Researcher: The target is a Rieske domain-containing protein from Actinomycetes, possibly just one domain of it.

Its sequence is: MTTAARAAGRTRHEVCPVGELPPGHMRLFTTGRRRILVAAFPGGEYRAMSDYCPHHGASLSQGQLERMWQAGPDGRHMPDPDRWVVVCPFHNYEIDARTGCPVVKLGRSRAATYDVAVEAGTVVLYI

The starting design, a 63-residue minibinder, is: GLYFLFRQPYEEQVEYLRENGFEKEIAVAYQRWQEAKQNGNEEEARLYKRIYRQIRFLKAFYQ

Structure prediction before any mutation:
């Protein structure tokens, strides 16, 4: 547990070995009644957010982790080199995979985010 | 264009599709989905399949 996480009173949870969550993949982590989506990105980066879609409460982990698409040549789409979204299984609602913010902002709704780190080859979550 | 369609409220998506034709846009999305599959572009195939399904949903409920 990091000094900042301990000072905030958060608890360390081991999610999985790094190798079980390759880049471009996500998985559900549950503890008690909490459901937390953990997503992996290229470059050894991990992020965590609430599994509850801020739109209608659908399970985001049942959706897709994808690069965010943008305009490309000839009316086709190109993936954004840096941005990723979780595509909600209901109505293709897109949530920024790093911030938990809906791409289309609807009021103040967002998925809560949580600290994630890699410690000794293990993905760990501080709640 | 279609690349921002699912980022708009449904009313705006429907307005765009009414102006440009639901069947025309379904066909474009379907063609792009099949081309991506043929070229082995899995990410692109998932995108256009998603767009295709979105337009068909809107047609069924809002046309």
């Amino acid at each position: 547990m990091t000094t900042a996480a301990r000072a905030a009173g958060r608890t360390r949870h081991e999610v999985c070995p790094v190798g079980e969550l390759p880049p471009g993949h996500m998985r559900l982590f549950t503890t008690g009644r909490r459901r937390i989506l953990v997503a992996a990105f290229p470059g050894g980066e991990y992020r965590a957010m609430s599994d509850y879609c801020p739109h209608h409460g659908a399970s985001l982990s049942q959706g897709q982790l994808e690069r965010m698409w943008q305009a490309g040549p000839d009316g086709r789409h190109m993936p954004d080199p840096d941005r990723w979204v979780v595509v909600c299984p209901f109505h293709n609602y897109e949530i920024d995979a790093r911030t938990g913010c809906p791409v289309v902002k609807l009021g103040r709704s967002r998925a809560a985010t949580y600290d994630v780190a890699v410690e000794a080859g293990t993905v760990v979550l501080y709640i | 264009g279609l690349y921002f369609l699912f980022r708009q409220p449904y009313e705006e998506q429907v307005e765009y599709l009414r102006e440009n034709g639901f069947e025309k846009e379904i066909a474009v999305a379907y063609q792009r989905w099949q081309e991506a599959k043929q070229n082995g572009n899995e990410e692109e195939a998932r995108l256009y399949k998603r767009i295709y399904r979105q337009i068909r949903f809107l047609k069924a409920f809002y046309q």

Where is the site?

Modeller: It spans strands and loops, mainly target residues Q64 to P79, along with V87, H91, N92, E94, V103 and V104. All structures and binding changes here are computed, with no confirmation by measurement.

Researcher: In binder helix 3, R50 forms salt bridges with target E66 and E94 and rests against V87 and N92, while binder F57 has no steady contact. How would a design with R50S and F57H compare?

Modeller: Its predicted affinity is far lower, and it has no reliable pose. Losing the salt bridges is a plausible cause, though the swaps are not separated.

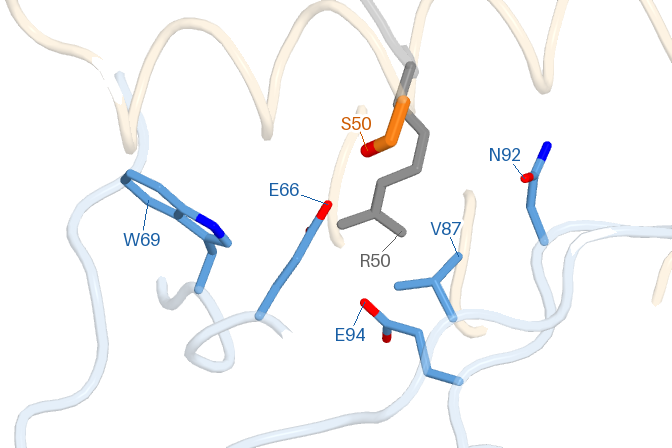
R50S is shown with target E66, W69, V87, N92 and E94, with the old side chain gray, the new one orange and target residues blue. Only one of the repeated predictions is pictured each time, with dashes for its possible hydrogen bonds; a bond that most other predictions lack is treated as absent in the text.

Researcher: Binder loop residue Y3 touches target A71 and H77, and its backbone hydrogen-bonds to H77. What would you expect from Y3Q?

Modeller: Expect roughly unchanged binding. Glutamine keeps the A71 contact and backbone bond, so the ring seems dispensable. The start remains the current lead.

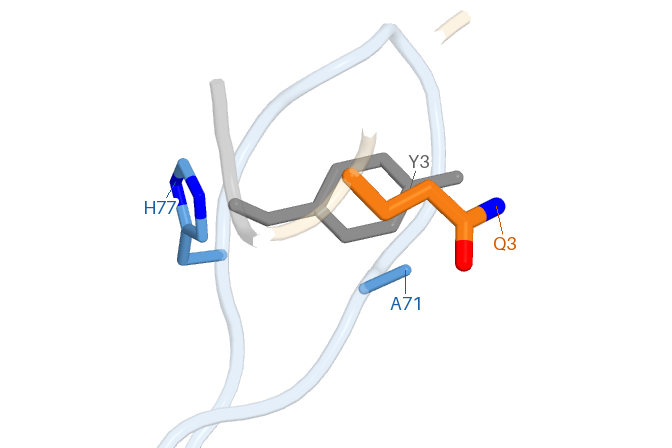
Y3Q is shown with target A71 and H77.

Researcher: Y48, in binder helix 3, lies against target H77 and hydrogen-bonds to its side chain and backbone. Does Y48T enhance binding?

Modeller: No, predicted binding falls sharply, leaving no dependable pose. Threonine has a hydroxyl too, but is probably too short to reach H77.

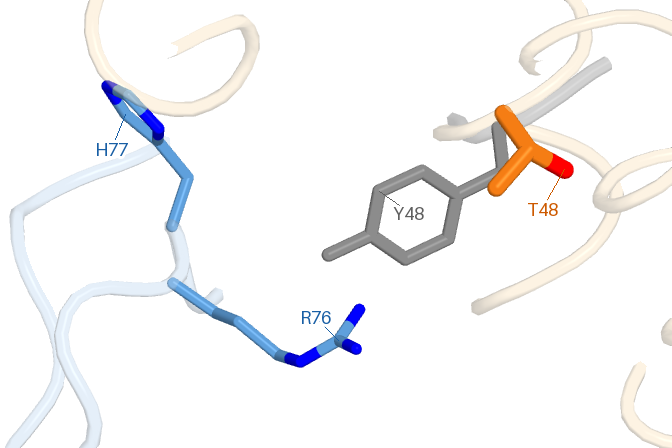
Y48T is shown with target R76 and H77.

Researcher: R32, in binder helix 2, hydrogen-bonds to the backbone of target G75 and presses against R76, another positive charge. L47, in helix 3, touches target W69 and H77. Which way does binding move with R32Y and L47Y?

Modeller: Upward, in the prediction, making this the current lead. Y32 lies against target R76 and bonds to it through its own backbone. Y47 keeps leucine's contacts and hydrogen-bonds to target H77, although binder Y48 loses its bond to that side chain and binder R46 its bridge to target E66. Relieved repulsion and the new bonds may both help, but neither swap can be credited alone.

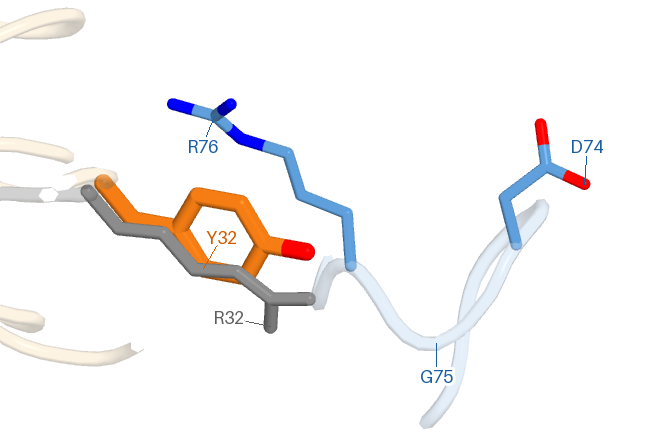
R32Y is shown with target D74, G75 and R76.

Researcher: Binder loop residue F6 touches target N92 and E94, and R50 still has both salt bridges. Is F6N with R50S likely to hurt?

Modeller: Yes, it is predicted to hurt. N6 keeps the same partners, while S50 has no steady contact, which suggests the missing arginine is responsible.

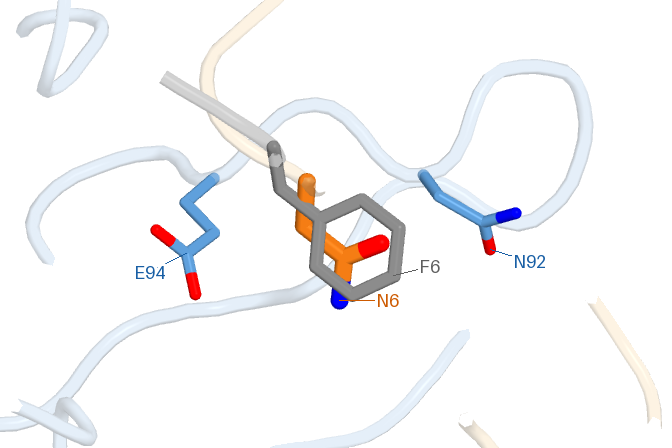
F6N is shown with target N92 and E94.

Researcher: Could R50Y alone, replacing the bridges to target E66 and E94, weaken the interaction?

Modeller: Yes, the modelled interaction is much weaker, with no convincing pose. A neutral ring presumably cannot replace a positive charge beside those glutamates.

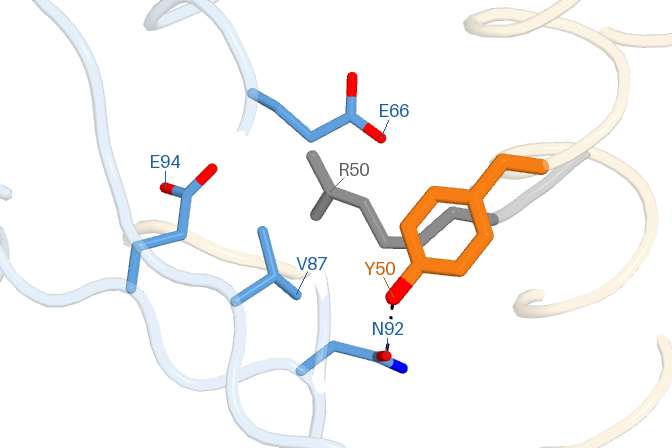
R50Y is shown with target E66, V87, N92 and E94.

Researcher: That arginine also rests on target V87 and N92. Imagine the current lead with only R50V changed. How would affinity compare?

Modeller: It is predicted to be far lower, again without a trustworthy pose. Valine probably lacks both the reach and the charge.

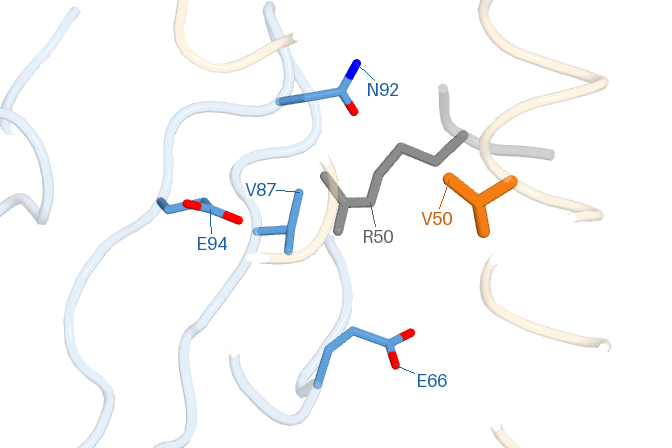
R50V is shown with target E66, V87, N92 and E94.

Researcher: Binder Y32 has packing and a backbone hydrogen bond with target R76. What would you expect from Y32D?

Modeller: Expect weaker binding. Aspartate still touches R76 and forms a salt bridge, but the backbone bond goes. Charge pairing may be worth less here than a broad ring against the arginine.

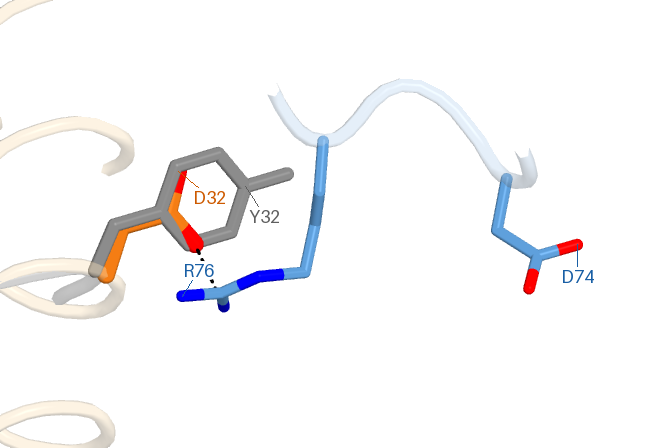
Y32D is shown with target D74 and R76.

Researcher: Binder F6 sits against target N92 and E94. Does F6W enhance binding?

Modeller: No, computed binding is about the same, so F6 stays. Tryptophan touches target H77 instead, perhaps offsetting losses elsewhere: binder Y3 leaves target Q70 and A71, and binder R50 loses its E94 bridge.

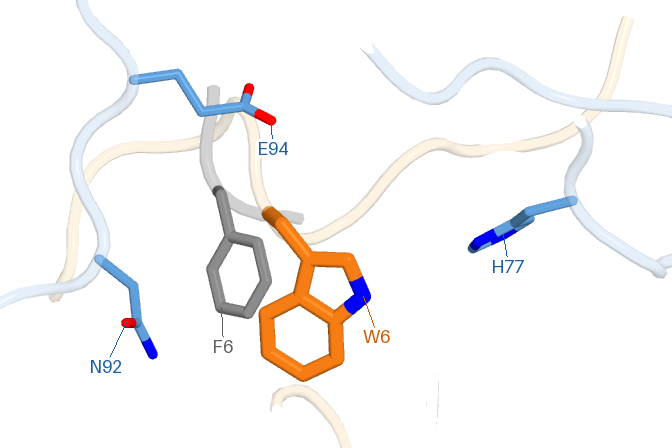
F6W is shown with target H77, N92 and E94.

Researcher: L2, in the binder's opening loop, only grazes target H77. Which direction does binding move with L2K?

Modeller: Predicted binding moves upward, and this design becomes the current lead. Lysine merely brushes target A71, but binder G1 gains backbone hydrogen bonds with target G75 and H77, and binder F4 meets target Q70, while binder Y3 loses its packing. The benefit may come from the loop settling differently.

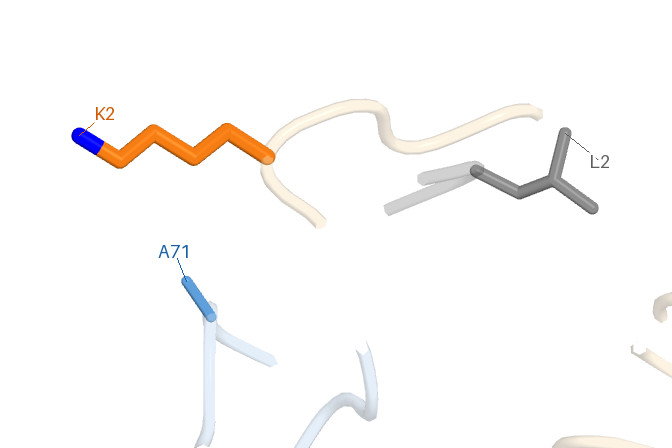
L2K is shown with target A71, the old binder laid onto the new pose.

Researcher: Binder Y48 now bonds to the backbone of target H77, while R50 bridges to target E66 and touches V87 and N92. Is Y48T with R50N likely to hurt?

Modeller: Yes, the predicted loss is large, and no reliable pose emerges. Y48T was already very costly alone, so the share due to R50N is unclear.

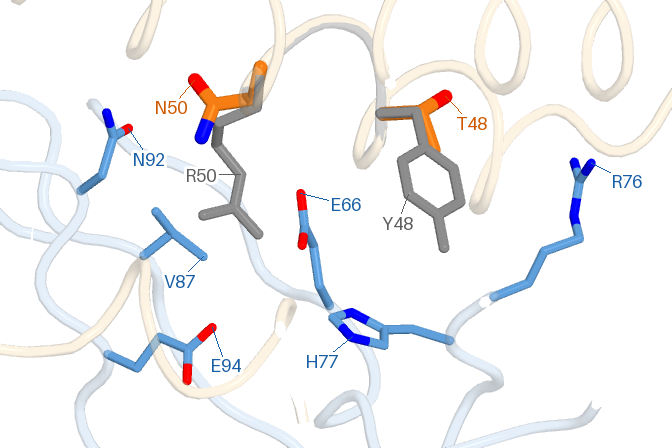
R50N and Y48T are shown with target E66, R76, H77, V87, N92 and E94, the variant laid onto the earlier design's pose.

Researcher: Could R50L, at that same spot beside target E66, V87 and N92, weaken the interaction?

Modeller: Yes, it is predicted to weaken it greatly. Leucine only skims target Q64 and N92, and binder G1 loses its hydrogen bonds. Binder R46 picks up a bridge to target E66, but apparently cannot stand in for R50.

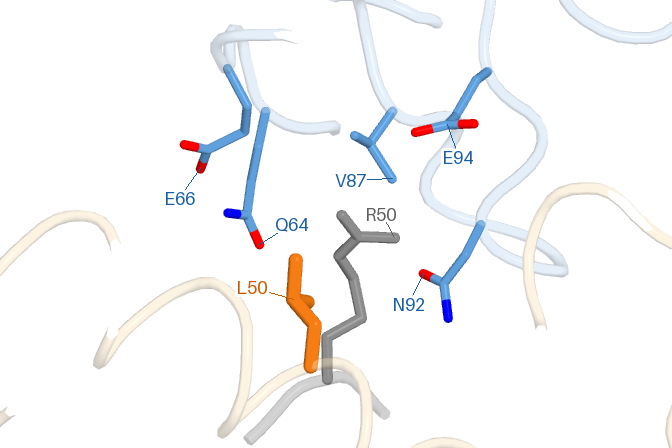
R50L is shown with target Q64, E66, V87, N92 and E94.

Researcher: Q54, in binder helix 3, hydrogen-bonds to target N92. Imagine a design differing only by Q54Y. How would it compare?

Modeller: It has higher predicted affinity and becomes the current lead. Tyrosine lies against target H91 and N92, and binder F6 and Y48 gain packing against target H77. The added packing probably outweighs the hydrogen bonds lost here and at binder G1 and Y3.

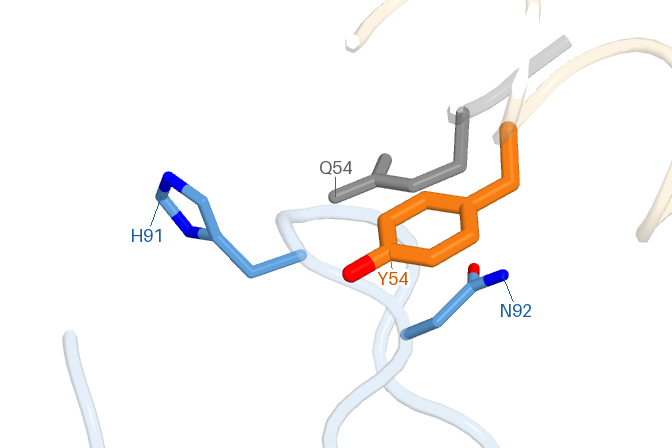
Q54Y is shown with target H91 and N92.

Researcher: Binder Y32 now simply rests against target R76. What would you expect from Y32D in this setting?

Modeller: Expect weaker binding again, although aspartate keeps the contact and adds a salt bridge. With no backbone bond to lose this time, the ring itself seems to matter.

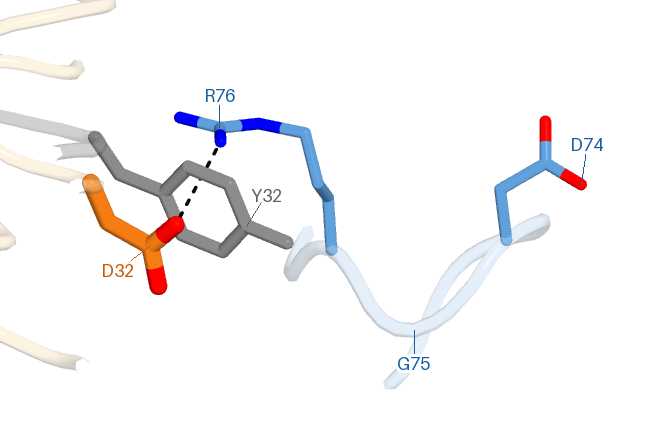
Y32D is shown with target D74, G75 and R76.

Researcher: E44, in binder helix 3, touches target W69 and forms a salt bridge with R76. Does E44D enhance binding?

Modeller: No, it greatly reduces predicted binding, and the pose becomes uncertain. Aspartate has the same charge but is one carbon shorter, so reach is the likely problem.

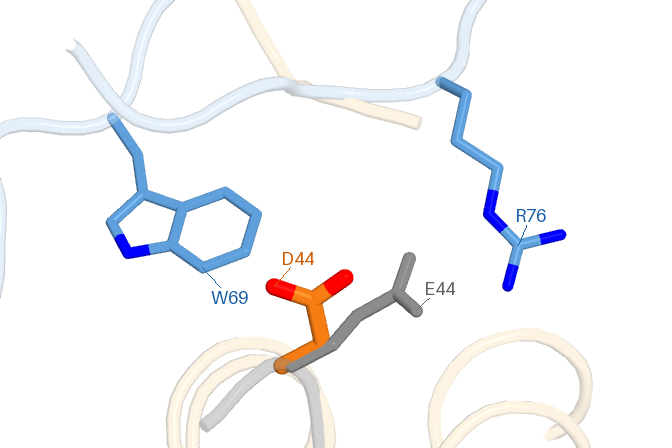
E44D is shown with target W69 and R76, the variant laid onto the earlier design's pose.

Researcher: Binder loop residue F4 contacts target W69, Q70, A71 and H77. Which way does binding move with F4Y?

Modeller: It stays about flat in the prediction, so F4 is kept. Tyrosine touches only Q70 and H77, and the contacts don't explain why that costs so little.

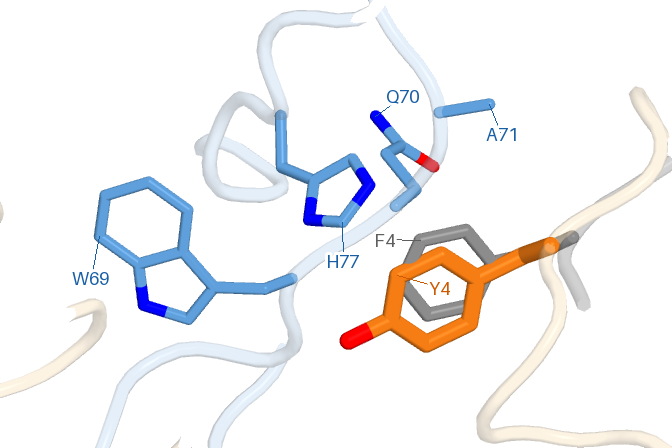
F4Y is shown with target W69, Q70, A71 and H77.

Researcher: Binder Y48 lies against target H77 and hydrogen-bonds to its backbone. Is Y48L likely to hurt?

Modeller: Yes, modelled binding is weaker. Leucine makes no steady contact, and binder Y10 and Y32 lose their packing with target H91 and R76, respectively, despite gains elsewhere. As with threonine, tyrosine's long reach to H77 is probably what is missing.

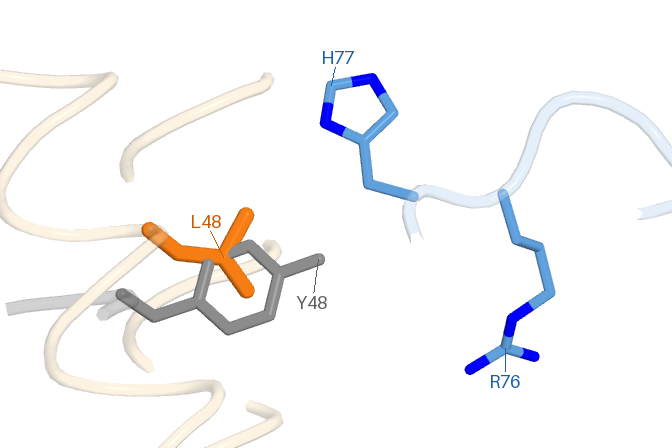
Y48L is shown with target R76 and H77.

Researcher: Which design ranks best overall?

Modeller: The one carrying L2K, R32Y, L47Y and Q54Y. It is predicted to bind far better than the start, with a confidently modelled interface.

Its sequence is: GKYFLFRQPYEEQVEYLRENGFEKEIAVAYQYWQEAKQNGNEEEARYYKRIYRYIRFLKAFYQ

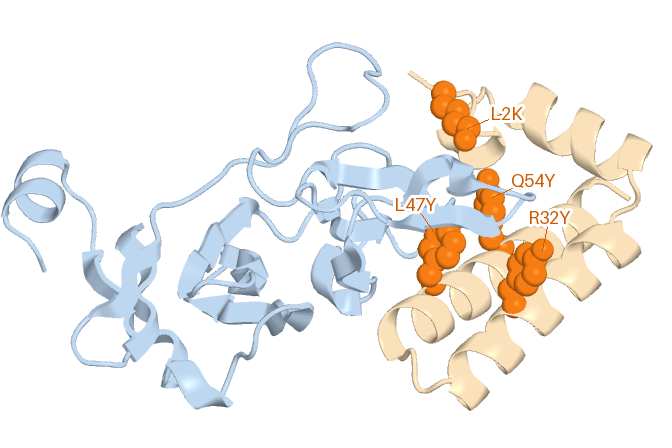
The final complex is shown with the target pale blue, the binder pale orange and side chains that differ from the start as orange spheres.

Researcher: What does this target want from a binder?

Modeller: The predictions favor an interface built on binder helix 3: arginine at 50 beside target E66, glutamate at 44 reaching target W69 and R76, and tyrosine at 48 bonding to the backbone of target H77. They also favor tyrosine at 54 against target H91 and N92, and at 32 against target R76. Tyrosine at 47 fits against target W69 and H77, though its own contribution is not isolated.

The binder's opening loop is more forgiving, accepting glutamine at 3, tyrosine at 4 or tryptophan at 6, and lysine at 2 is favored, perhaps indirectly. The predictions argue against neutral replacements at 50, shorter side chains at 44 or 48, and aspartate at 32, even though it offers a salt bridge.